# Mutating a nanobody against molybdopterin adenylyltransferase

The starting design is a 122-residue nanobody (VHH) that sits on a largely helical face of a bacterial molybdopterin adenylyltransferase.

Target: MLRVGILTVSDRATAGVYEDRGGPAVRDFCEANLADHAGGWEPHSRVVPDEPPQIREAVLDLINEGCRLIIATGGTGPTARDVTPEAILPLLDKELPGFAEKMRADAWDEVPTAILARQACGVRGNALILTLPGSPKAIPQCLGAVWGAVPHCLKLIADNRPADV

Starting nanobody: QVQLVESGGGSVQAGGSLRLSCAASGSSFIIIRMGWYRQAPGKQRELVAAIIGYSTKQYADFVKGRFTISRDNAKNTVYLQMNSLKPEDTAVYYCKAYVLLLPGPLRLAKYWGQGTQVTVSS

Co-folded model of the target and the binder:
């Protein structure tokens, strides 16, 4: 059983002003690309505001729930309220900057504004943490760009111990 | 709605090449995954190759190195270049696409092509 944490970072979705479209897009991507995963998979979802303490708490809660892959969407742009990278980077045991580099490089030809994204990606314990832009269209583009590395990374870190809470 | 149109199947001698095409058309959608499955008589349908997003490629072990999948993003078309074909590659080849339908709530939809016969004679 692969548990996938799906974290939406959005002030507007948290306030109920706006329907979360990022979380469902991540779930649908996983359904398409984990359908044949041995042992199956299941989503664990959270919606939090653009606040670093709540982002960090949600990530740690998802790790404690046994999530091995955590995909956070939203808060990766350049505005004052975009704080997801600053919240996530301190949690990482090892940063894997190649994920974000590939996401931006692949998106550039179709979406030139991709270079404005500040995704933080890396590992904590046996969990791979990927951050993505909040746009529903960007989610399959970014995940698709790096998906070739995701199963292998999860295999490599499987025996790492979850970090203490 | 999304429609998949396949082409490029046919008969070839062992060692030959074929190029399959699958064009996706319809109103507003985002392709999450698109690729090829095959089914030989009496066997289950099996993955041959897929593209995830724009560029991540996945191949079944039995075709790695002989087949190449590619995508023309402007045409929403996926190609399977099949080289060094063997009689064991004889099957009906199906295109499959996973898409998110727009507008409104994003909803995953799955589509199959009609299938195209590939026959490789010794």
């Amino acid at each position: 059983m692969l548990r996938v944490g799906i974290l939406t970072v959005s002030d507007r979705a948290t306030a109920g002003v706006y329907e979360d479209r990022g979380g469902p897009a991540v779930r649908d991507f996983c359904e398409a690309n984990l359908a044949d995963h041995a042992g199956g998979w299941e989503p664990h979802s959270r919606v939090v505001p653009d606040e670093p303490p709540q982002i960090r708490e949600a990530v740690l809660d998802l790790i404690n729930e046994g999530c091995r892959l955590i995909i956070a969407t939203g808060g990766t742009g350049p505005t004052a309220r975009d704080v997801t990278p600053e919240a996530i980077l301190p949690l990482l045991d090892k940063e894997l900057p190649g994920f974000a580099e590939k996401m931006r490089a692949d998106a550039w030809d179709e979406v030139p504004t991709a270079i404005l994204a500040r995704q933080a990606c890396g590992v904590r314990g046996n969990a791979l943490i990927l951050t993505l832009p909040g746009s529903p269209k960007a989610i399959p583009q970014c995940l698709g760009a790096v998906w070739g590395a995701v199963p292998h990374c999860l295999k490599l870190i499987a025996d790492n111990r979850p970090a203490d809470v | 709605q999304v429609q998949l149109v396949e082409s490029g199947g046919g008969s070839v001698q062992a060692g030959g090449s074929l190029r399959l095409s699958c064009a996706a058309s319809g109103s507003s959608f985002i392709i999450i995954r698109m690729g090829w499955y095959r089914q030989a008589p009496g066997k289950q349908r099996e993955l041959v190759a897929a593209i995830i997003g724009y560029s991540t490629k996945q191949y079944a072990d039995f075709v790695k190195g002989r087949f190449t999948i590619s995508r023309d993003n402007a045409k929403n078309t996926v190609y399977l270049q099949m080289n060094s074909l063997k009689p064991e590659d004889t099957a009906v080849y199906y295109c499959k696409a996973y898409v998110l339908l727009l507008p409104g709530p994003l909803r995953l939809a799955k589509y199959w092509g009609q299938g195209t016969q590939v026959t490789v004679s010794s």

Numbering is sequential along each chain, and every mutation is in the nanobody. Its CDR1 contacts target F29, N33 and K137. CDR2 reaches from target F29 and W147 to K102 and D106, while CDR3 covers target D28, E31, A32 and P136.

All structures and outcomes here come from computational prediction, not from experiment. Each round is compared with the best design so far, the incumbent.

## Round 1: T56I and L102G

In CDR2, T56 hydrogen-bonds to the backbone of target G144 and A145 and rests against W147. L102, in CDR3, grazes target K137. Mutating both is predicted to be harmful, and no reliable pose emerges. Isoleucine lacks threonine's hydroxyl, a possible cause, though the added flexibility of glycine may also matter.

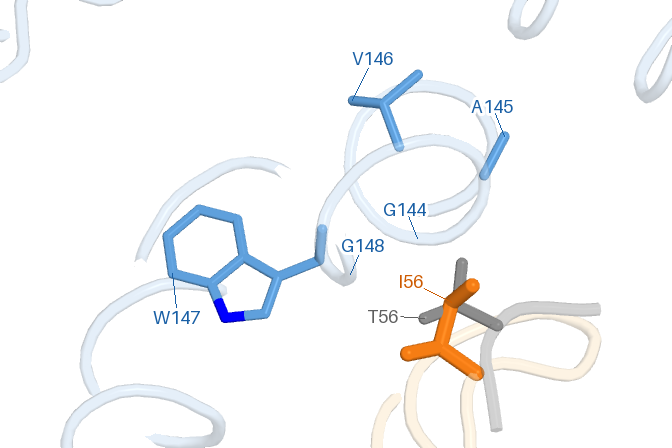
T56I near target G144, A145 and W147, with the old side chain in gray, the new one in orange and target residues in blue. In every panel, a dashed line is a polar contact in that particular model; the text goes by what most predictions agree on, which may be fewer bonds.

## Round 2: I52Y

I52 of CDR2 nestles against target F29, N33 and W147. Tyrosine here is predicted to be harmful, leaving the binding mode uncertain. Its ring is probably too large for a site bordered by aromatic side chains.

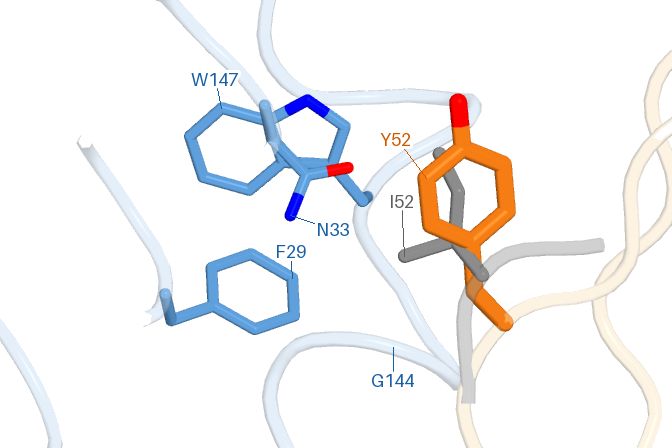
I52Y with target F29, N33 and W147.

## Round 3: Y54I and S55M

Y54 leans on target Q141, and its CDR2 neighbor S55 hydrogen-bonds to target K102 and D106. The pair of mutations is predicted to be harmful, with no dependable pose. Nonpolar side chains may suit this charged patch poorly.

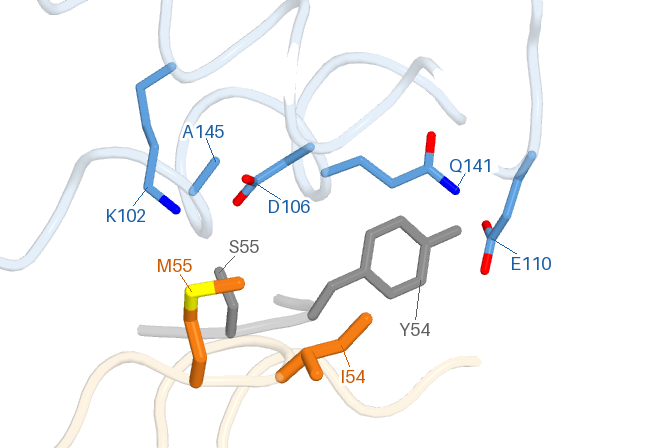
Y54I and S55M with target K102, D106, E110 and Q141.

## Round 4: S55Y and L106M

S55 supplies the hydrogen bonds just described, while L106 of CDR3 lies against target P136. This combination is predicted to be harmful, and its placement is unresolved. Tyrosine may hold its hydroxyl too far out to replace serine's, but neither mutation is tested alone here.

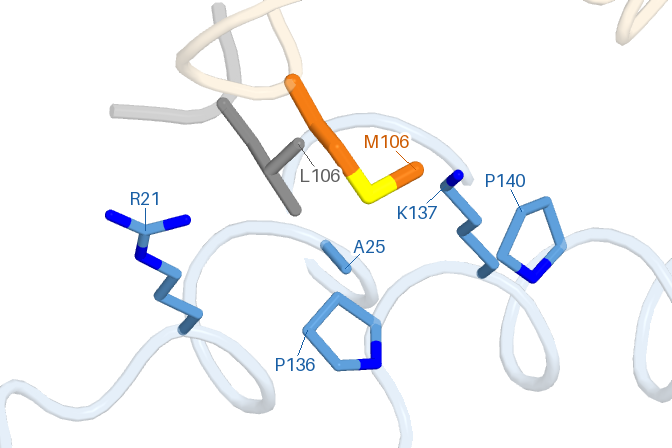
L106M with target R21, A25 and P136.

## Round 5: I30V, I32Y and L108N

In CDR1, I30 contacts target K137 and I32 contacts target F29. L108 of CDR3 rests on target D28 and E31. Together the mutations are predicted to be harmful. Without a trustworthy pose, crowding at 32 cannot be distinguished from lost nonpolar surface at 30 or 108.

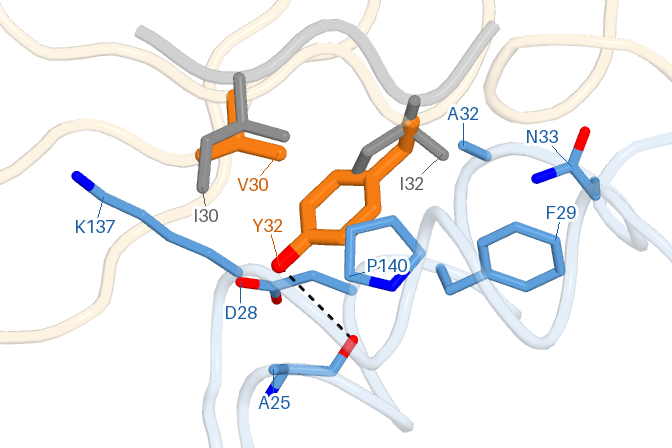
I30V and I32Y with target F29, A32 and K137.

## Round 6: Y98R

Y98 of CDR3 covers target A32. Arginine is predicted to be harmful and yields no convincing pose. A flexible, charged chain is probably a poor substitute for a ring over alanine's methyl group.

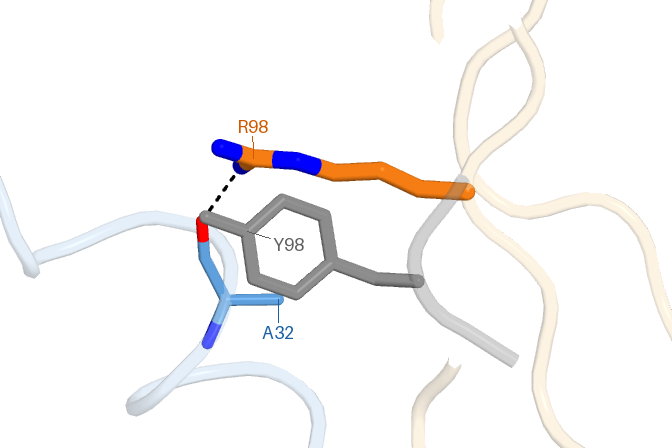
Y98R beside target A32.

## Round 7: G53F

G53, in CDR2, makes only glancing contact with target P140 and G144. Phenylalanine is predicted to be harmless, ranking about level with the starting design, which remains the incumbent. The pose is uncertain, however, so this does not show that the ring fits.

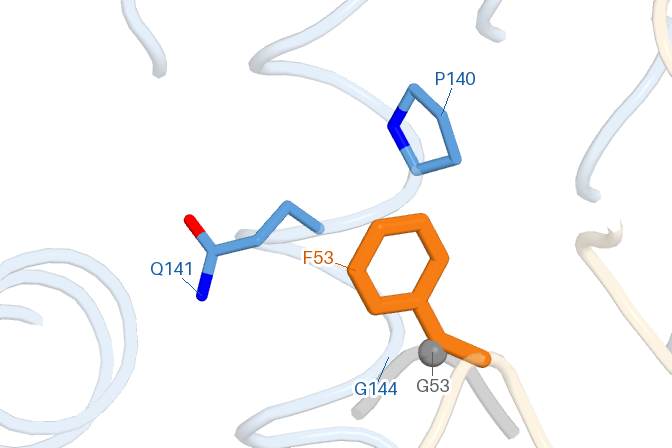
G53F with target P140, Q141 and G144.

## Round 8: Y54R

Y54 lies against target Q141, near the acidic D106 and E110. Arginine is predicted to be helpful, and the variant becomes the incumbent. R54 forms salt bridges with both acids, and nanobody L102 settles against target K137. Charge complementarity is the likely reason, since tyrosine offers these carboxylates no positive partner.

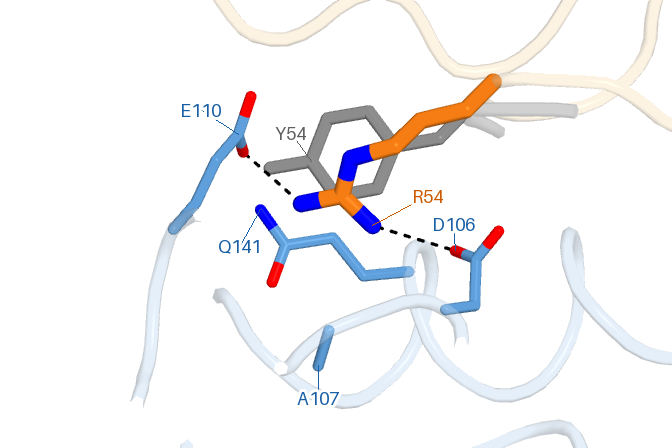
Y54R with target D106, E110 and Q141.

## Round 9: L100Q

L100 of CDR3 presses against target D28. Glutamine is predicted to be helpful and is carried forward. Q100 only skims target A25, P136 and P140. Elsewhere, R54 gains packing with target E110 and L106 with target A25, while T56 loses it with target W147. These contacts do not clearly explain the gain, though a polar amide may be easier to accommodate near an acid.

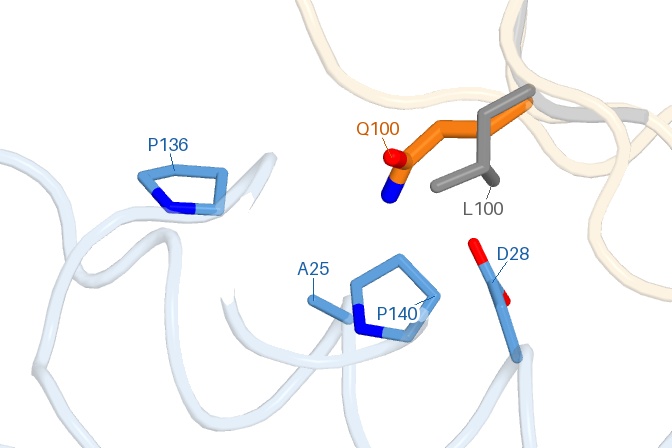
L100Q with target A25, D28, P136 and P140.

## Round 10: S55R, P103G and L108Y

S55 now only brushes target K102 and D106, P103 of CDR3 has no stable target contact, and L108 rests on target D28 and E31. The set is predicted to be strongly helpful, and all three mutations enter the incumbent.

R55 forms a salt bridge with target D106 and hydrogen-bonds to its backbone. Y108 extends the packing to target A32, while G103 makes no lasting contact. Nanobody Q100 gains a hydrogen bond to target D28, although nanobody K110 loses a salt bridge with target E31. A second positive charge at the acidic patch plausibly contributes, but no mutation can be credited individually.

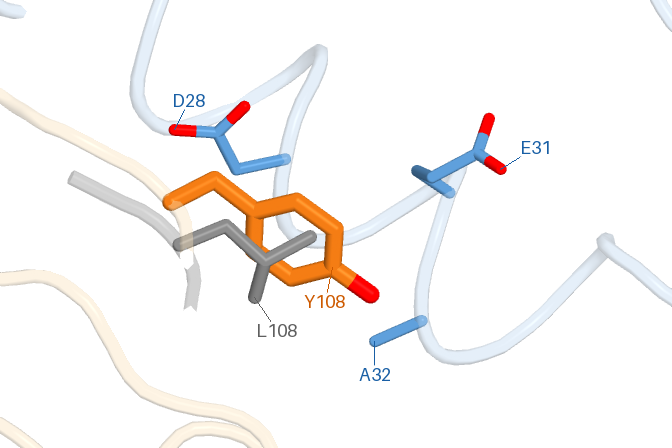
L108Y with target D28, E31 and A32.

## Round 11: L106M

L106 now lies across target R21, P24, A25 and P136. Methionine is predicted to be harmless, with no real gain, so leucine stays. M106 touches the same residues, as might be expected of a similarly sized hydrophobe. This points toward S55Y as the problem in round 4, although the background differs.

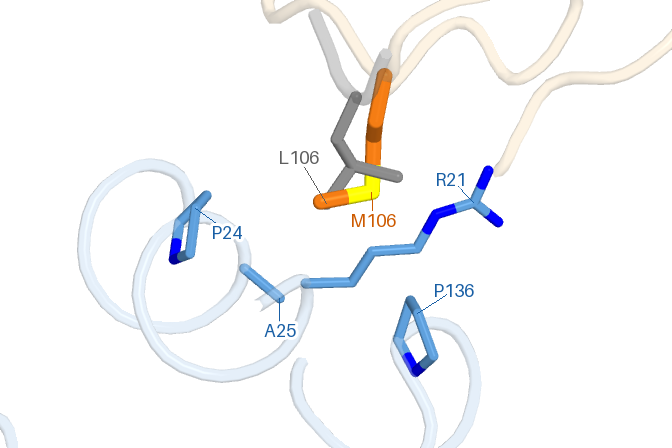
L106M with target R21, P24, A25 and P136.

## Round 12: I32V, T56K and Q100Y

I32 contacts target D28, F29 and P140. T56 hydrogen-bonds to the backbone of target G144, and Q100 both touches and hydrogen-bonds to target D28. Changing all three is predicted to be severely harmful, and no credible pose remains. Reduced packing and disrupted hydrogen bonds are both possible causes.

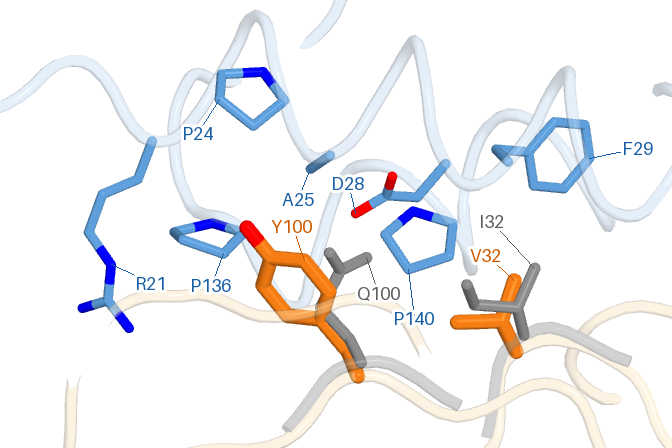
I32V and Q100Y, overlaid on the incumbent's pose, with target D28, F29 and P140.

## Round 13: I30L, R33T and Y108N

I30 rests on target K137, R33 of CDR1 hydrogen-bonds to target N33, and Y108 spans target D28, E31 and A32. The combination is predicted to be very harmful, without a reliable pose. Threonine may be too short to replace arginine, and asparagine offers little packing surface, but the effects cannot be separated.

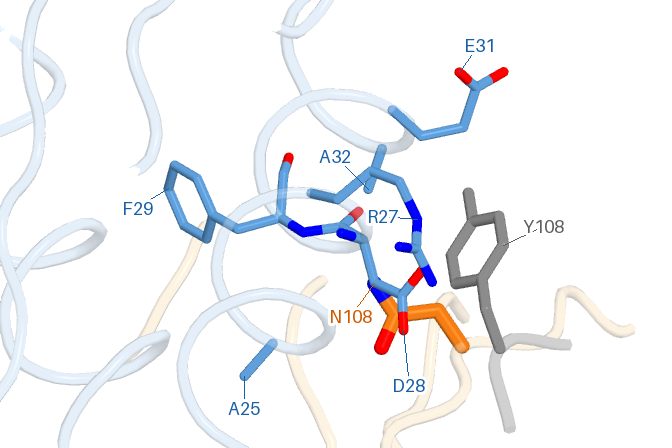
Y108N, overlaid on the incumbent's pose, with target D28, E31 and A32.

## Round 14: G104H and Y108L

G104 of CDR3 grazes target R21, while Y108 covers target D28, E31 and A32. The two mutations are predicted to be helpful and give a new incumbent.

H104 lies against target R21 and hydrogen-bonds to it, as do the backbones of nanobody L102 and G103. The restored L108 contacts target D28 and E31 and makes a backbone hydrogen bond to D28. Nanobody K110 regains its salt bridge with target E31. Enclosing R21 with polar partners is a plausible benefit, though the return to leucine may contribute too.

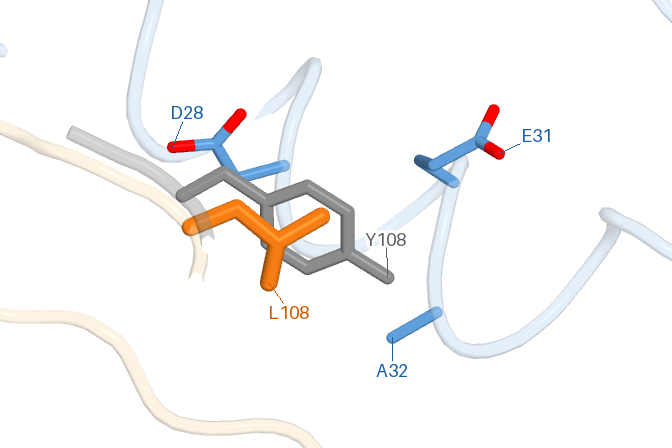
Y108L with target D28, E31 and A32.

## Round 15: R54D, P105E and L106F

R54 pairs with target D106 and E110, touches A107 and hydrogen-bonds to Q141. In CDR3, P105 skims target E19, and L106 rests on target R21, A25 and P136. These mutations are predicted to be harmful and are dropped.

D54 puts a negative charge near target D106, E105 has no stable contact, and F106 retains leucine's contacts while adding target P24. Nanobody R55 gains a salt bridge with target D109 but loses its hydrogen bond to the D106 backbone, and H104 no longer packs against target R21. The charge reversal is the likeliest cause, consistent with round 8, although it is not isolated.

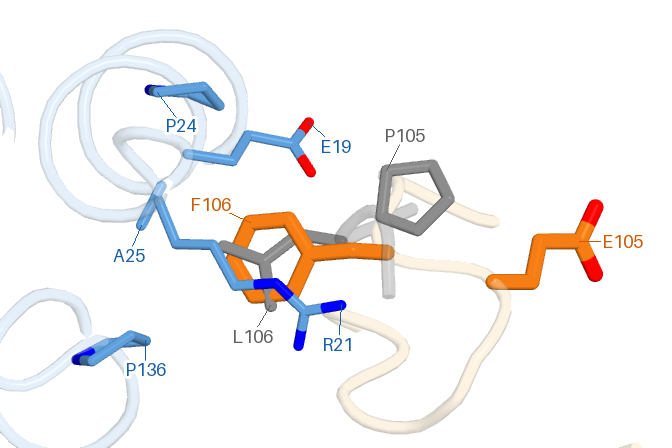
P105E and L106F with target E19, R21, P24, A25 and P136.

## Round 16: Y98S

Y98 still covers target A32. Serine is predicted to be very harmful, so tyrosine stays. S98 scarcely reaches A32, and nanobody R54 loses its packing with target A107. Together with round 6, this suggests that the site needs the ring's broad surface, which neither a hydroxyl nor a long chain replaces.

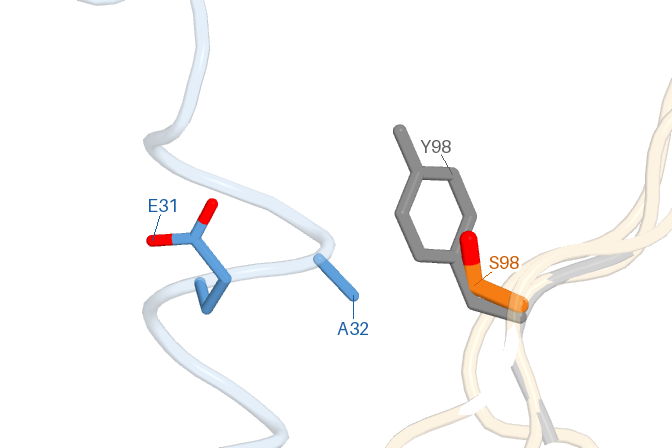
Y98S with target E31 and A32.

## Round 17: I32N

I32 sits against target D28, F29 and A32. Asparagine is predicted to be strongly harmful and is not kept. N32 still contacts target F29 and A32 but loses D28. Burying an amide against nonpolar side chains probably costs hydration without supplying hydrogen bonds in return.

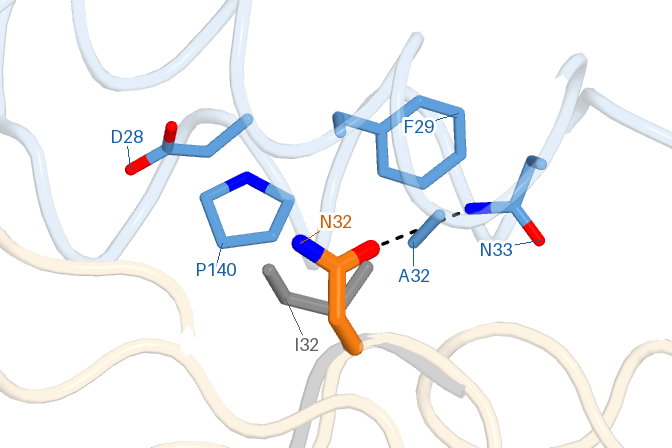
I32N with target D28, F29 and A32.

## The resulting design

The best design is the incumbent from round 14, carrying Y54R, S55R, L100Q, P103G and G104H. It ranks far above the start, and its interface is predicted with confidence.

Final nanobody: QVQLVESGGGSVQAGGSLRLSCAASGSSFIIIRMGWYRQAPGKQRELVAAIIGRRTKQYADFVKGRFTISRDNAKNTVYLQMNSLKPEDTAVYYCKAYVQLLGHPLRLAKYWGQGTQVTVSS

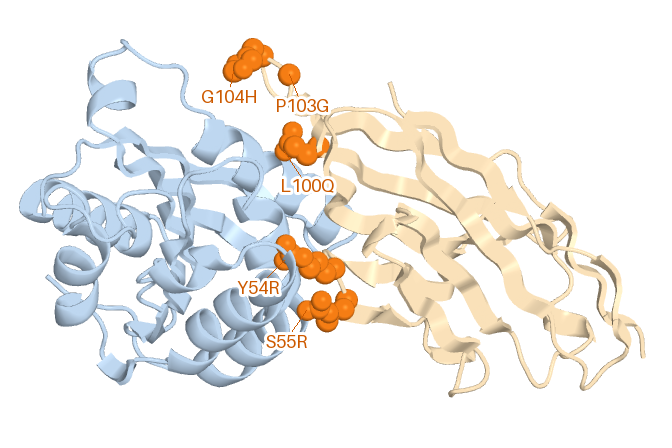
The final complex, with the target in pale blue, the nanobody in pale orange and side chains that differ from the start as orange spheres.

## What the predictions favor

The predictions favor positive charge in CDR2, with R54 facing target D106 and E110 and R55 facing D106, despite the nearby target K102. They also favor compact hydrophobes at nanobody positions 32 and 52 around target F29, and tyrosine at 98 over target A32.

In CDR3, the preferred arrangement places Q100 by target D28 and surrounds target R21 with H104 and the loop backbone. Leucine or methionine serves at 106, and leucine at 108 appears in the best design. Nanobody I30, R33 and T56 are worth retaining, although they change only in combinations.

The clearest mutations to avoid are tyrosine at 52, asparagine at 32, and serine or arginine at 98. An acid at 54 also appears unfavorable, on less direct evidence.